# Side-chain edits in a minibinder against a ribosome hibernation promoting factor

The target is ribosome hibernation promoting factor from Phycisphaerales.

Target sequence: MDITITGRHLEITPAIREYAEKRVGKLSRYYNRLQGITVVADKSDPRHYEVEIKITADRTEPFISKVQAEDLYAGIDQVVDKLERQLTDHKEIVRNHKGKAPMSGG

Starting binder sequence: NEEGEVSEEEYEDALEDLLNSPDDYYDFLREIEEEGLEGDEEARERARELERELSRARERFGAVADEYERQNQ

Co-folded model of the target and the binder:
């Protein structure tokens, strides 16, 4: 699984890179056929960070989420949480598509 | 001497603590949403506590990382 961390209008320090790589690396526990993850942190607007994460996986459309946050680590965490939800929901949809589909039976 | 210097072990410990902290917070936020507790004061207070703990972990890691990188220039 390939992970790419890119900064736009901000420096990706070694600590930022390591946190982001390890945080998104945990996403494989929610879907085991991940091929690559691209994280783009953008500070073009000085009032916030914009963090986008794109996940590519076998035999499915890419998963993409983006947030704005005042703290970069918070932005990374928020996008990762959104993608965990998308991966979990997708996995349940694929499993149920062959039989039945109730995800929210609660 | 090296008092105040951040070792690789201290850096790795701060990183590991931070890597595991978001799950408690975001799992709790998801529970609030699923159970319709957005207006519940006790749930909101617990969410604020978890957010403060996470924010502190982020601040500690940032400070440890800044010093570690400065020491390695």
């Amino acid at each position: 699984m390939d992970i790419t961390i890119t900064g736009r209008h901000l420096e990706i320090t070694p600590a930022i890179r390591e946190y982001a790589e390890k945080r998104v690396g945990k996403l494989s526990r929610y879907y085991n056929r991940l091929q690559g993850i691209t994280v783009v942190a953008d500070k073009s607007d000085p009032r916030h960070y914009e963090v986008e994460i794109k996940i590519t996986a076998d035999r499915t459309e890419p998963f993409i989420s983006k947030v704005q946050a005042e703290d970069l680590y918070a932005g990374i965490d928020q996008v990762v949480d959104k993608l965990e939800r998308q991966l979990t929901d997708h996995k349940e949809i694929v499993r149920n598509h062959k039989g039945k589909a109730p995800m929210s039976g609660g | 001497n090296e008092e105040g210097e951040v070792s690789e072990e201290e850096y790795e410990d701060a990183l590991e603590d931070l890597l595991n902290s978001p799950d408690d917070y975001y799992d709790f936020l998801r529970e609030i949403e699923e159970e319709g507790l957005e207006g519940d004061e006790e749930a909101r207070e617990r969410a604020r506590e978890l957010e403060r703990e996470l924010s502190r972990a982020r601040e500690r890691f940032g400070a440890v990382a800044d010093e570690y990188e400065r020491q390695n220039q």

All structures and binding effects described here are computed, and none has been measured.

1. The first variant makes the edit L54F in helix 2 of the binder, where leucine only grazes the target's D77. With this edit, predicted binding gets much worse, and the starting design remains the current lead. The variant has no reliable modelled placement on the target, so its new contacts are unknown. A rigid aromatic ring may be too bulky for this spot beside D77.

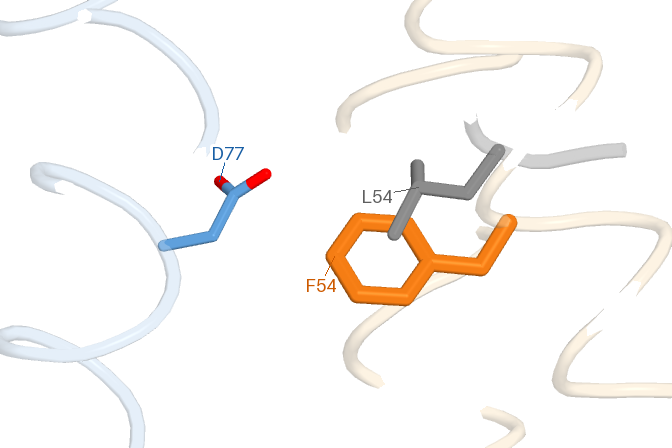
The binder's L54F edit beside the target's D77, with the old side chain in gray, the new one in orange and target residues in blue. Throughout, dashed lines are the polar contacts of just the one model drawn; only those that persist from model to model count as bonds in the text.

2. L19E replaces a helix 1 leucine that rests against the target's Y19, K22 and R23 and makes a backbone hydrogen bond with its K26. The prediction for L19E is a large setback, and the edit is dropped. No trustworthy arrangement of the complex emerges. Glutamate might seem suited to such basic neighbours, but lysine and arginine have long hydrocarbon stems, and together with the tyrosine ring these probably form a surface that prefers a nonpolar partner.

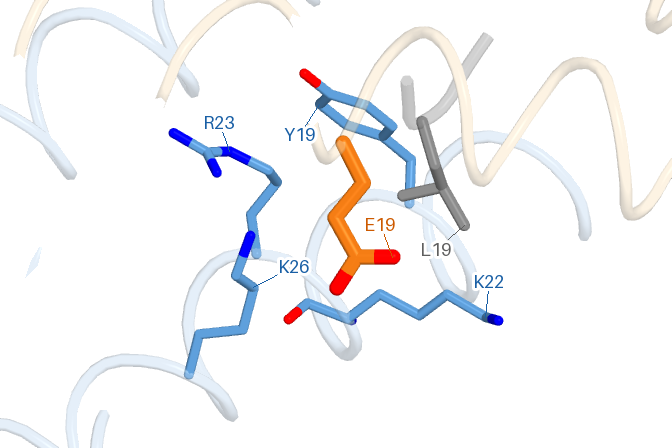
L19E on the binder, with the target's Y19, K22, R23 and K26.

3. P22A, R30Q and E33D come together in helix 1. The binder's P22 lies against the target's R23 and D77, its R30 forms a salt bridge with D81 but sits near the like-charged R85, and its E33 pairs with R85. Swapped into the current lead, these edits greatly boost predicted binding, and all are carried forward. A22 lightly contacts the target's Y19, R23 and D77, Q30 brushes R85, and D33 keeps the salt bridge. Elsewhere, the binder's L15 reaches the target's K22, its R58 pairs with D71, and its D23 pairs with K26 while escaping the nearby charge of E84. Removing proline may regularize the helix, and glutamine may relieve repulsion from R85, but no edit can be credited individually.

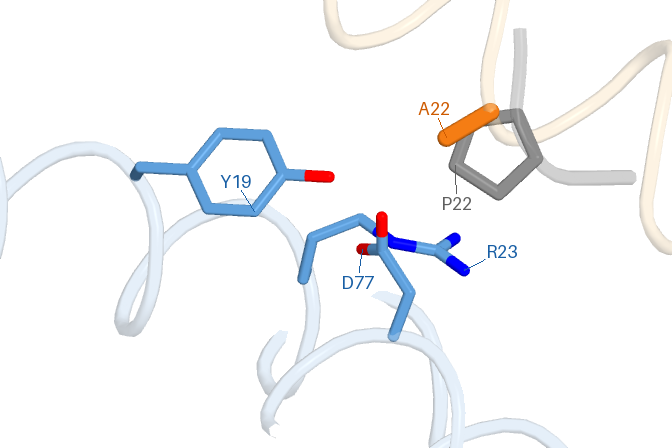
P22A on the binder, with the target's Y19, R23 and D77.

4. The next variant combines L15H, Q30L and E69I. In the current lead, L15 sits against the target's E18, Y19 and K22, Q30 brushes R85, and E69 in helix 2 contacts P14 and A15, hydrogen-bonding to the backbone of the latter. Following these edits, the complex shows severely impaired binding in the prediction, and none is kept. Its geometry is too uncertain to assign contacts. Histidine puts a polar ring in place of a nonpolar contact, and isoleucine cannot make the side-chain hydrogen bond of glutamate, so several causes are plausible.

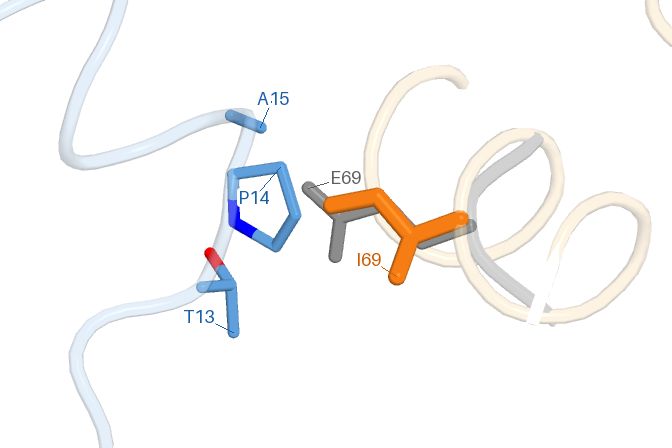
E69I, overlaid on the earlier design's pose, with the target's T13, P14 and A15.

5. Y11K, D33E and L54R alter both helices. The binder's Y11 hydrogen-bonds to the target's E18, D33 pairs with R85, and L54 grazes D77. When it comes to this set, computed binding gets much worse, so the current lead stands. Each new side chain does form a salt bridge: K11 with the target's E18, E33 with R85, and R54 with D77. However, the binder's R58 loses its hold on A74 and D77, and its E69 loses the hydrogen bond to A15. R54 may be competing with R58 for the same aspartate, which suggests that a new salt bridge can cost more than it adds.

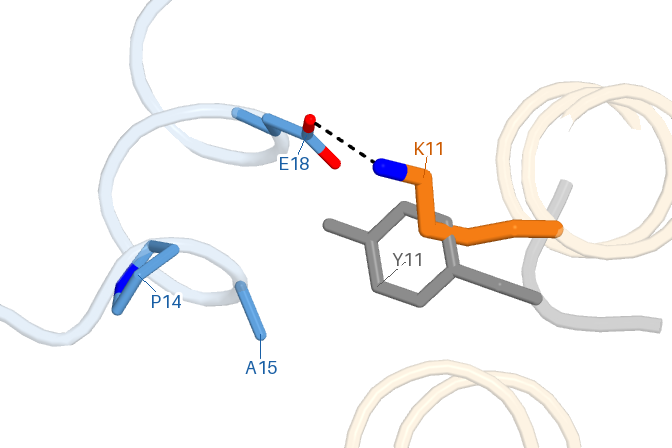
Y11K on the binder, with the target's P14, A15 and E18.

6. Y11A, Y26K and E69Q are applied together. The binder's Y11 hydrogen-bonds to the target's E18, Y26 in helix 1 lies across D77, Q78 and D81, and E69 meets P14 and A15. The computed result is a major setback, and the variant is discarded. It cannot be placed on the target with any certainty. The loss of both tyrosine rings probably removes substantial contact surface, although the neutralized charge at position 69 could also contribute.

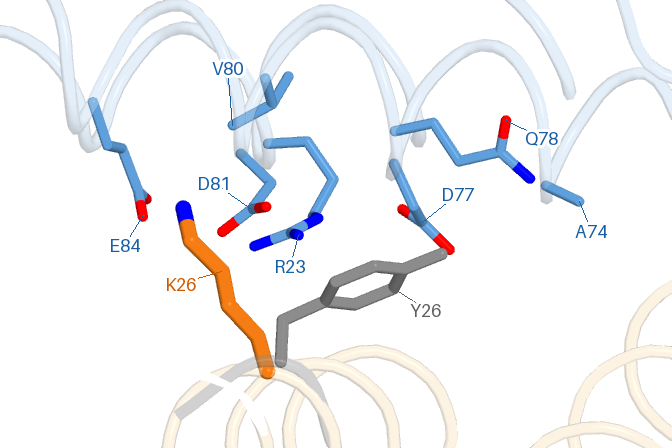
Y26K, overlaid on the earlier design's pose, with nearby target residues including R23, D77, Q78, D81 and E84.

7. This variant carries L15I, Y26H and D33E. The original side chains contact the target's E18, Y19 and K22 (from L15), D77, Q78 and D81 (from Y26), and R85 (from D33). Introduced into the current lead, the edits sharply impair predicted binding and are not retained. No dependable binding geometry is found, although each substitution looks conservative. Isoleucine branches closer to the backbone than leucine and favors helices less, while histidine offers a smaller ring than tyrosine. These seem likelier causes than E33, which paired with the target's R85 in the starting design.

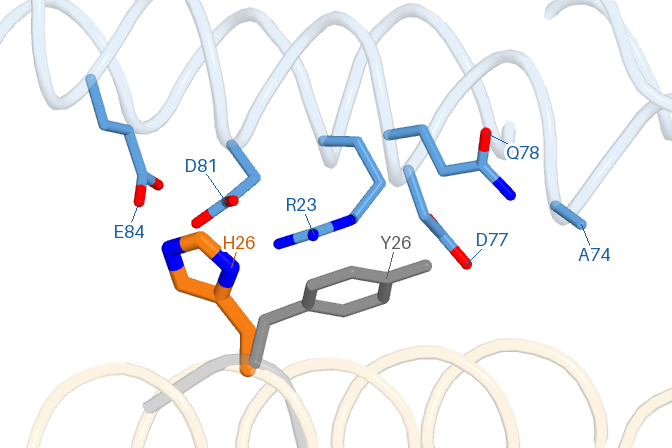
Y26H, overlaid on the earlier design's pose, with nearby target residues including D77, Q78 and D81.

8. L15Y alone changes the binder leucine that rests against the target's E18, Y19 and K22. Following L15Y, the modelled complex shows greatly impaired binding, and leucine stays. The variant settles into no credible pose. Because this is a single edit, it shows that position 15 is sensitive in its own right. Taken with the histidine and isoleucine variants, it suggests a site that suits leucine's particular size and shape.

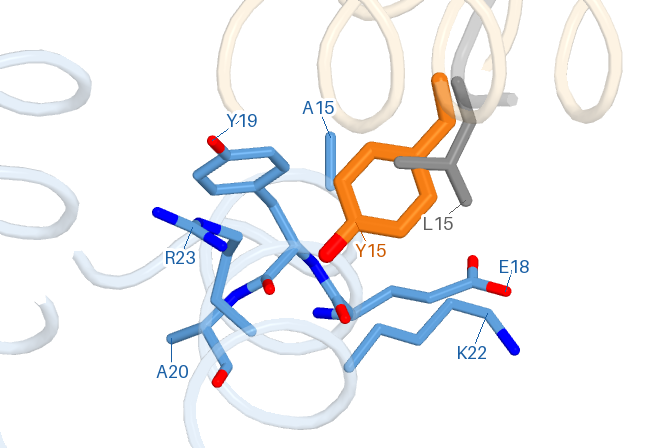
L15Y, overlaid on the earlier design's pose, with nearby target residues including E18, Y19 and K22.

9. L15H is now joined by A22R and R58V. The binder's L15 meets the target's E18, Y19 and K22, and A22 lightly touches Y19, R23 and D77. R58, in helix 2, lies along Y73 and A74 and forms salt bridges with D71 and D77. For this combination, predicted binding gets far worse, and the current lead is unchanged. The new contacts cannot be resolved. Valine lacks the reach and charge of R58, arginine at 22 would bring bulk and positive charge near the target's R23, and the sensitive L15 is lost, so any of the edits could be responsible.

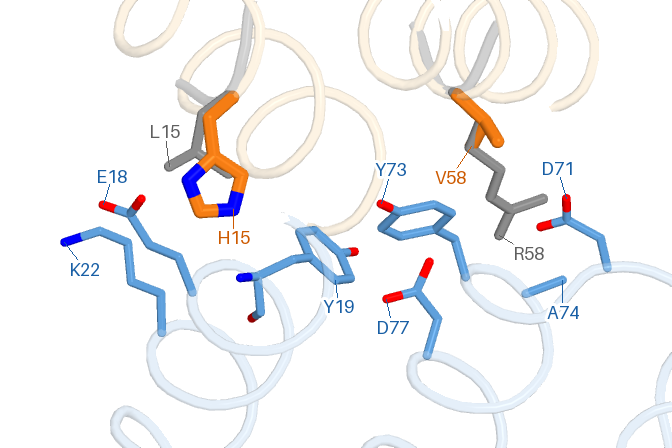
R58V and L15H, overlaid on the earlier design's pose, with the target's E18, Y19, K22, D71, Y73, A74 and D77.

10. E9Q and L18A in helix 1 accompany D40S in a loop. Of the replaced binder residues, only L18 consistently touches the target, at Y19. In summary, the predicted change is about neutral, and the edits are not adopted. Q9 and S40 stay out of the interface. A18 retains only slight contact with the target's Y19, but the binder's F61 now rests against that ring, perhaps making up for the smaller side chain.

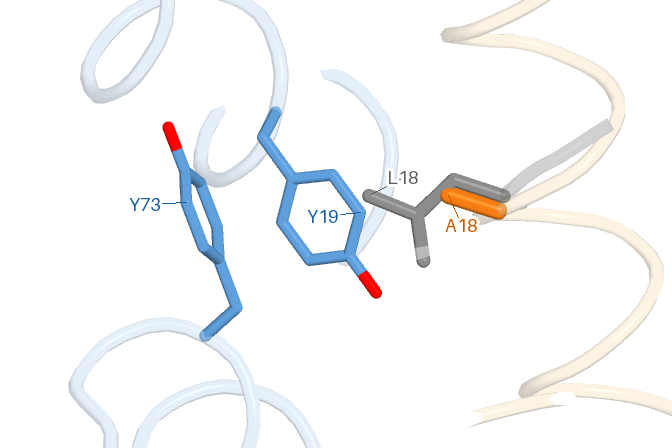
L18A on the binder, with the target's Y19 and Y73.

11. L18A is next made by itself, again shortening the leucine that contacts the target's Y19. Placed in the current lead, it does not appreciably alter computed binding, and L18 is retained. As before, alanine just reaches the target's Y19 and the binder's F61 gains contact with it. The binder's R58 also loses its salt bridge with the target's D71. Both that bridge and the bulk of L18 therefore appear dispensable, at least when F61 can cover the tyrosine.

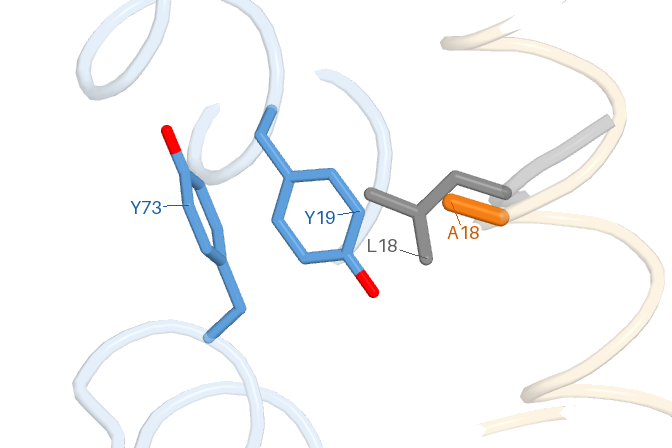
The single edit L18A, with the target's Y19 and Y73.

12. E34R reverses the charge of a helix 1 residue that makes no lasting contact with the target. Following E34R, the complex shows improved predicted binding, and this variant becomes the current lead. R34 does not engage the target either. One helical turn away, however, the binder's Q30 gains hydrogen bonds to the target's D81 and E84, while the binder's D27 comes near the like-charged E84. The effect seems indirect: reducing the negative charge of this very acidic helix may let it settle closer to the target's carboxylates.

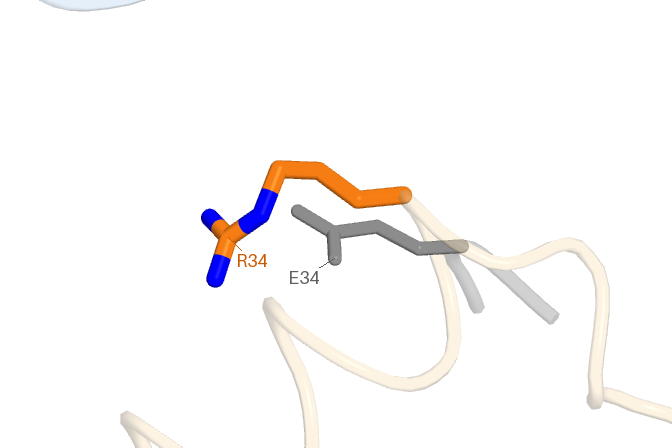
E34R on the binder, with no target residue close enough to be drawn.

13. L15I, D33S and A65L come next. The binder's L15 contacts the target's E18, Y19 and K22, D33 pairs with R85, and A65 in helix 2 grazes the target's A15. With these edits, binding is expected to get much worse, and they are set aside. The complex has no well-defined modelled arrangement. Serine cannot form the salt bridge, leucine at 65 may crowd the target's A15, and isoleucine again alters the shape at binder position 15. Their effects cannot be separated.

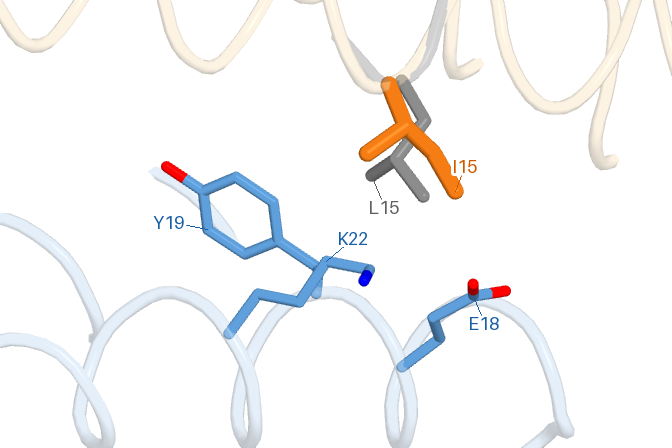
L15I, overlaid on the earlier design's pose, with the target's E18, Y19 and K22.

14. E53R reverses a charge in helix 2, at a position with no persistent target contact. The computed outcome is essentially neutral, and the edit is not carried forward. R53 also stays clear of the target. Comparison with E34R suggests that the value of a charge reversal depends on its location, and that making the binder less acidic is not sufficient.

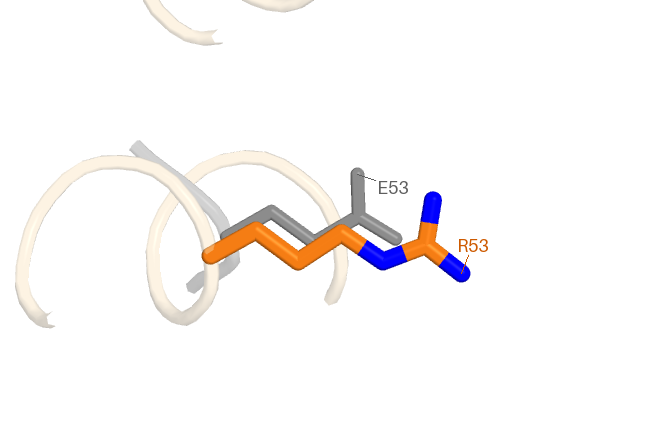
E53R on the binder, with no target residue within drawing range.

15. Y11I, R58F and E69L each introduce a nonpolar side chain. The binder's Y11 touches the target's A15 and hydrogen-bonds to E18, R58 lies along Y73 and A74 while pairing with D77, and E69 hydrogen-bonds to the backbone of A15. Swapped into the current lead, the edits severely impair modelled binding, and none is kept. No convincing pose is obtained. The new side chains can supply none of those polar bonds, and added hydrophobic surface probably cannot compensate.

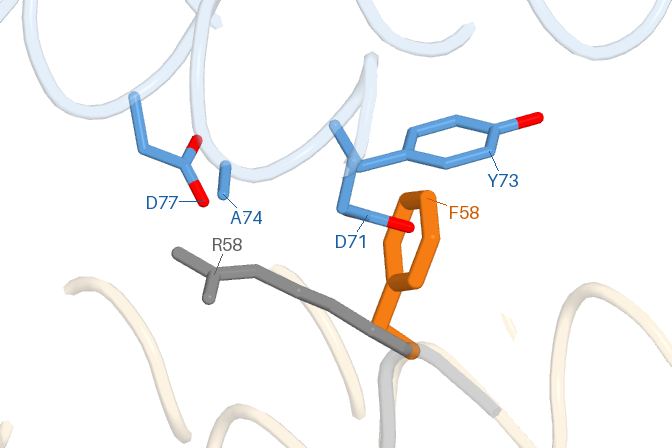
R58F, overlaid on the earlier design's pose, with the target's D71, Y73, A74 and D77.

16. Y26K is made alone, replacing the binder ring that spans the target's D77, Q78 and D81. Following Y26K, predicted binding is greatly impaired, and tyrosine stays. K26 still touches the target's D81 and forms a salt bridge with E84, but it leaves D77 and Q78 and approaches the positive R23. The binder's Q30 loses its hydrogen bond to D81. Like-charge encounters of the binder's E12 and D27 disappear, evidently without making up the loss. Although this target patch is acidic, it seems to favor a broad ring over a flexible cation, and this edit could by itself account for the result of variant 6.

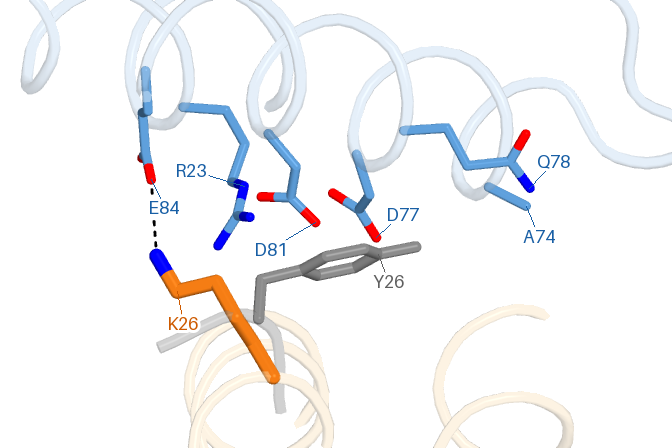
Y26K on the binder, with the target's R23, A74, D77, Q78, D81 and E84.

17. E5L changes a loop residue near the binder's N-terminus that has no regular contact with the target. When it comes to E5L, predicted binding stays about where it was, and the edit is not adopted. L5 likewise remains outside the interface, so its hydrophobic side chain presumably has nothing on the target to bury against.

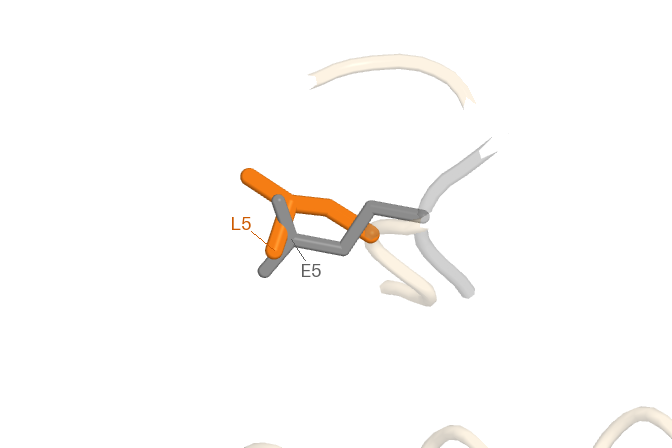
E5L on the binder, with no target residue near enough to be shown.

The best design overall is variant 12, which carries P22A, R30Q, E33D and E34R. Its predicted binding is far better than that of the starting design, and its interface is modelled with confidence.

Final binder sequence: NEEGEVSEEEYEDALEDLLNSADDYYDFLQEIDREGLEGDEEARERARELERELSRARERFGAVADEYERQNQ

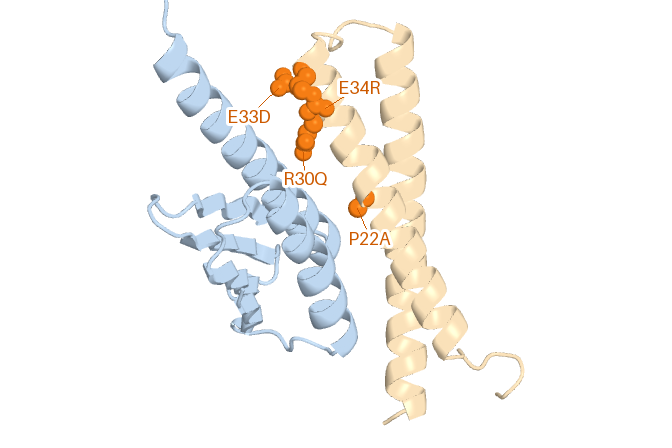
The final complex, with the target in pale blue, the binder in pale orange and side chains that differ from the start as orange spheres.

The predictions favor a binder that covers the target's Y19 and the neighbouring stems of K22 and R23 with leucines at positions 15 and 19, and that lays Y26 across the target's D77, Q78 and D81. Single edits at each of these binder positions are very costly, whereas position 18 tolerates alanine.

Around this core, the models favor well-placed polar groups. The binder's Y11 bonds to the target's E18, D23 to R23 and K26, Q30 to D81 and E84, and D33 to R85. From helix 2, R58 pairs with the target's D77, E69 bonds to the backbone of A15, and F61 adds aromatic contact with A15 and Y73. Support for these roles comes from modelled contacts and combined edits, so their individual worth is uncertain. Alanine at binder position 22 belongs to a favorable combination, and arginine at 34 helps on its own, apparently indirectly.

The predictions argue against a large ring at binder position 15, an acid at 19, lysine at 26 and side chains bulkier than leucine at 54. More generally, they disfavor giving up a close-fitting leucine or tyrosine merely to offer the target an opposite charge.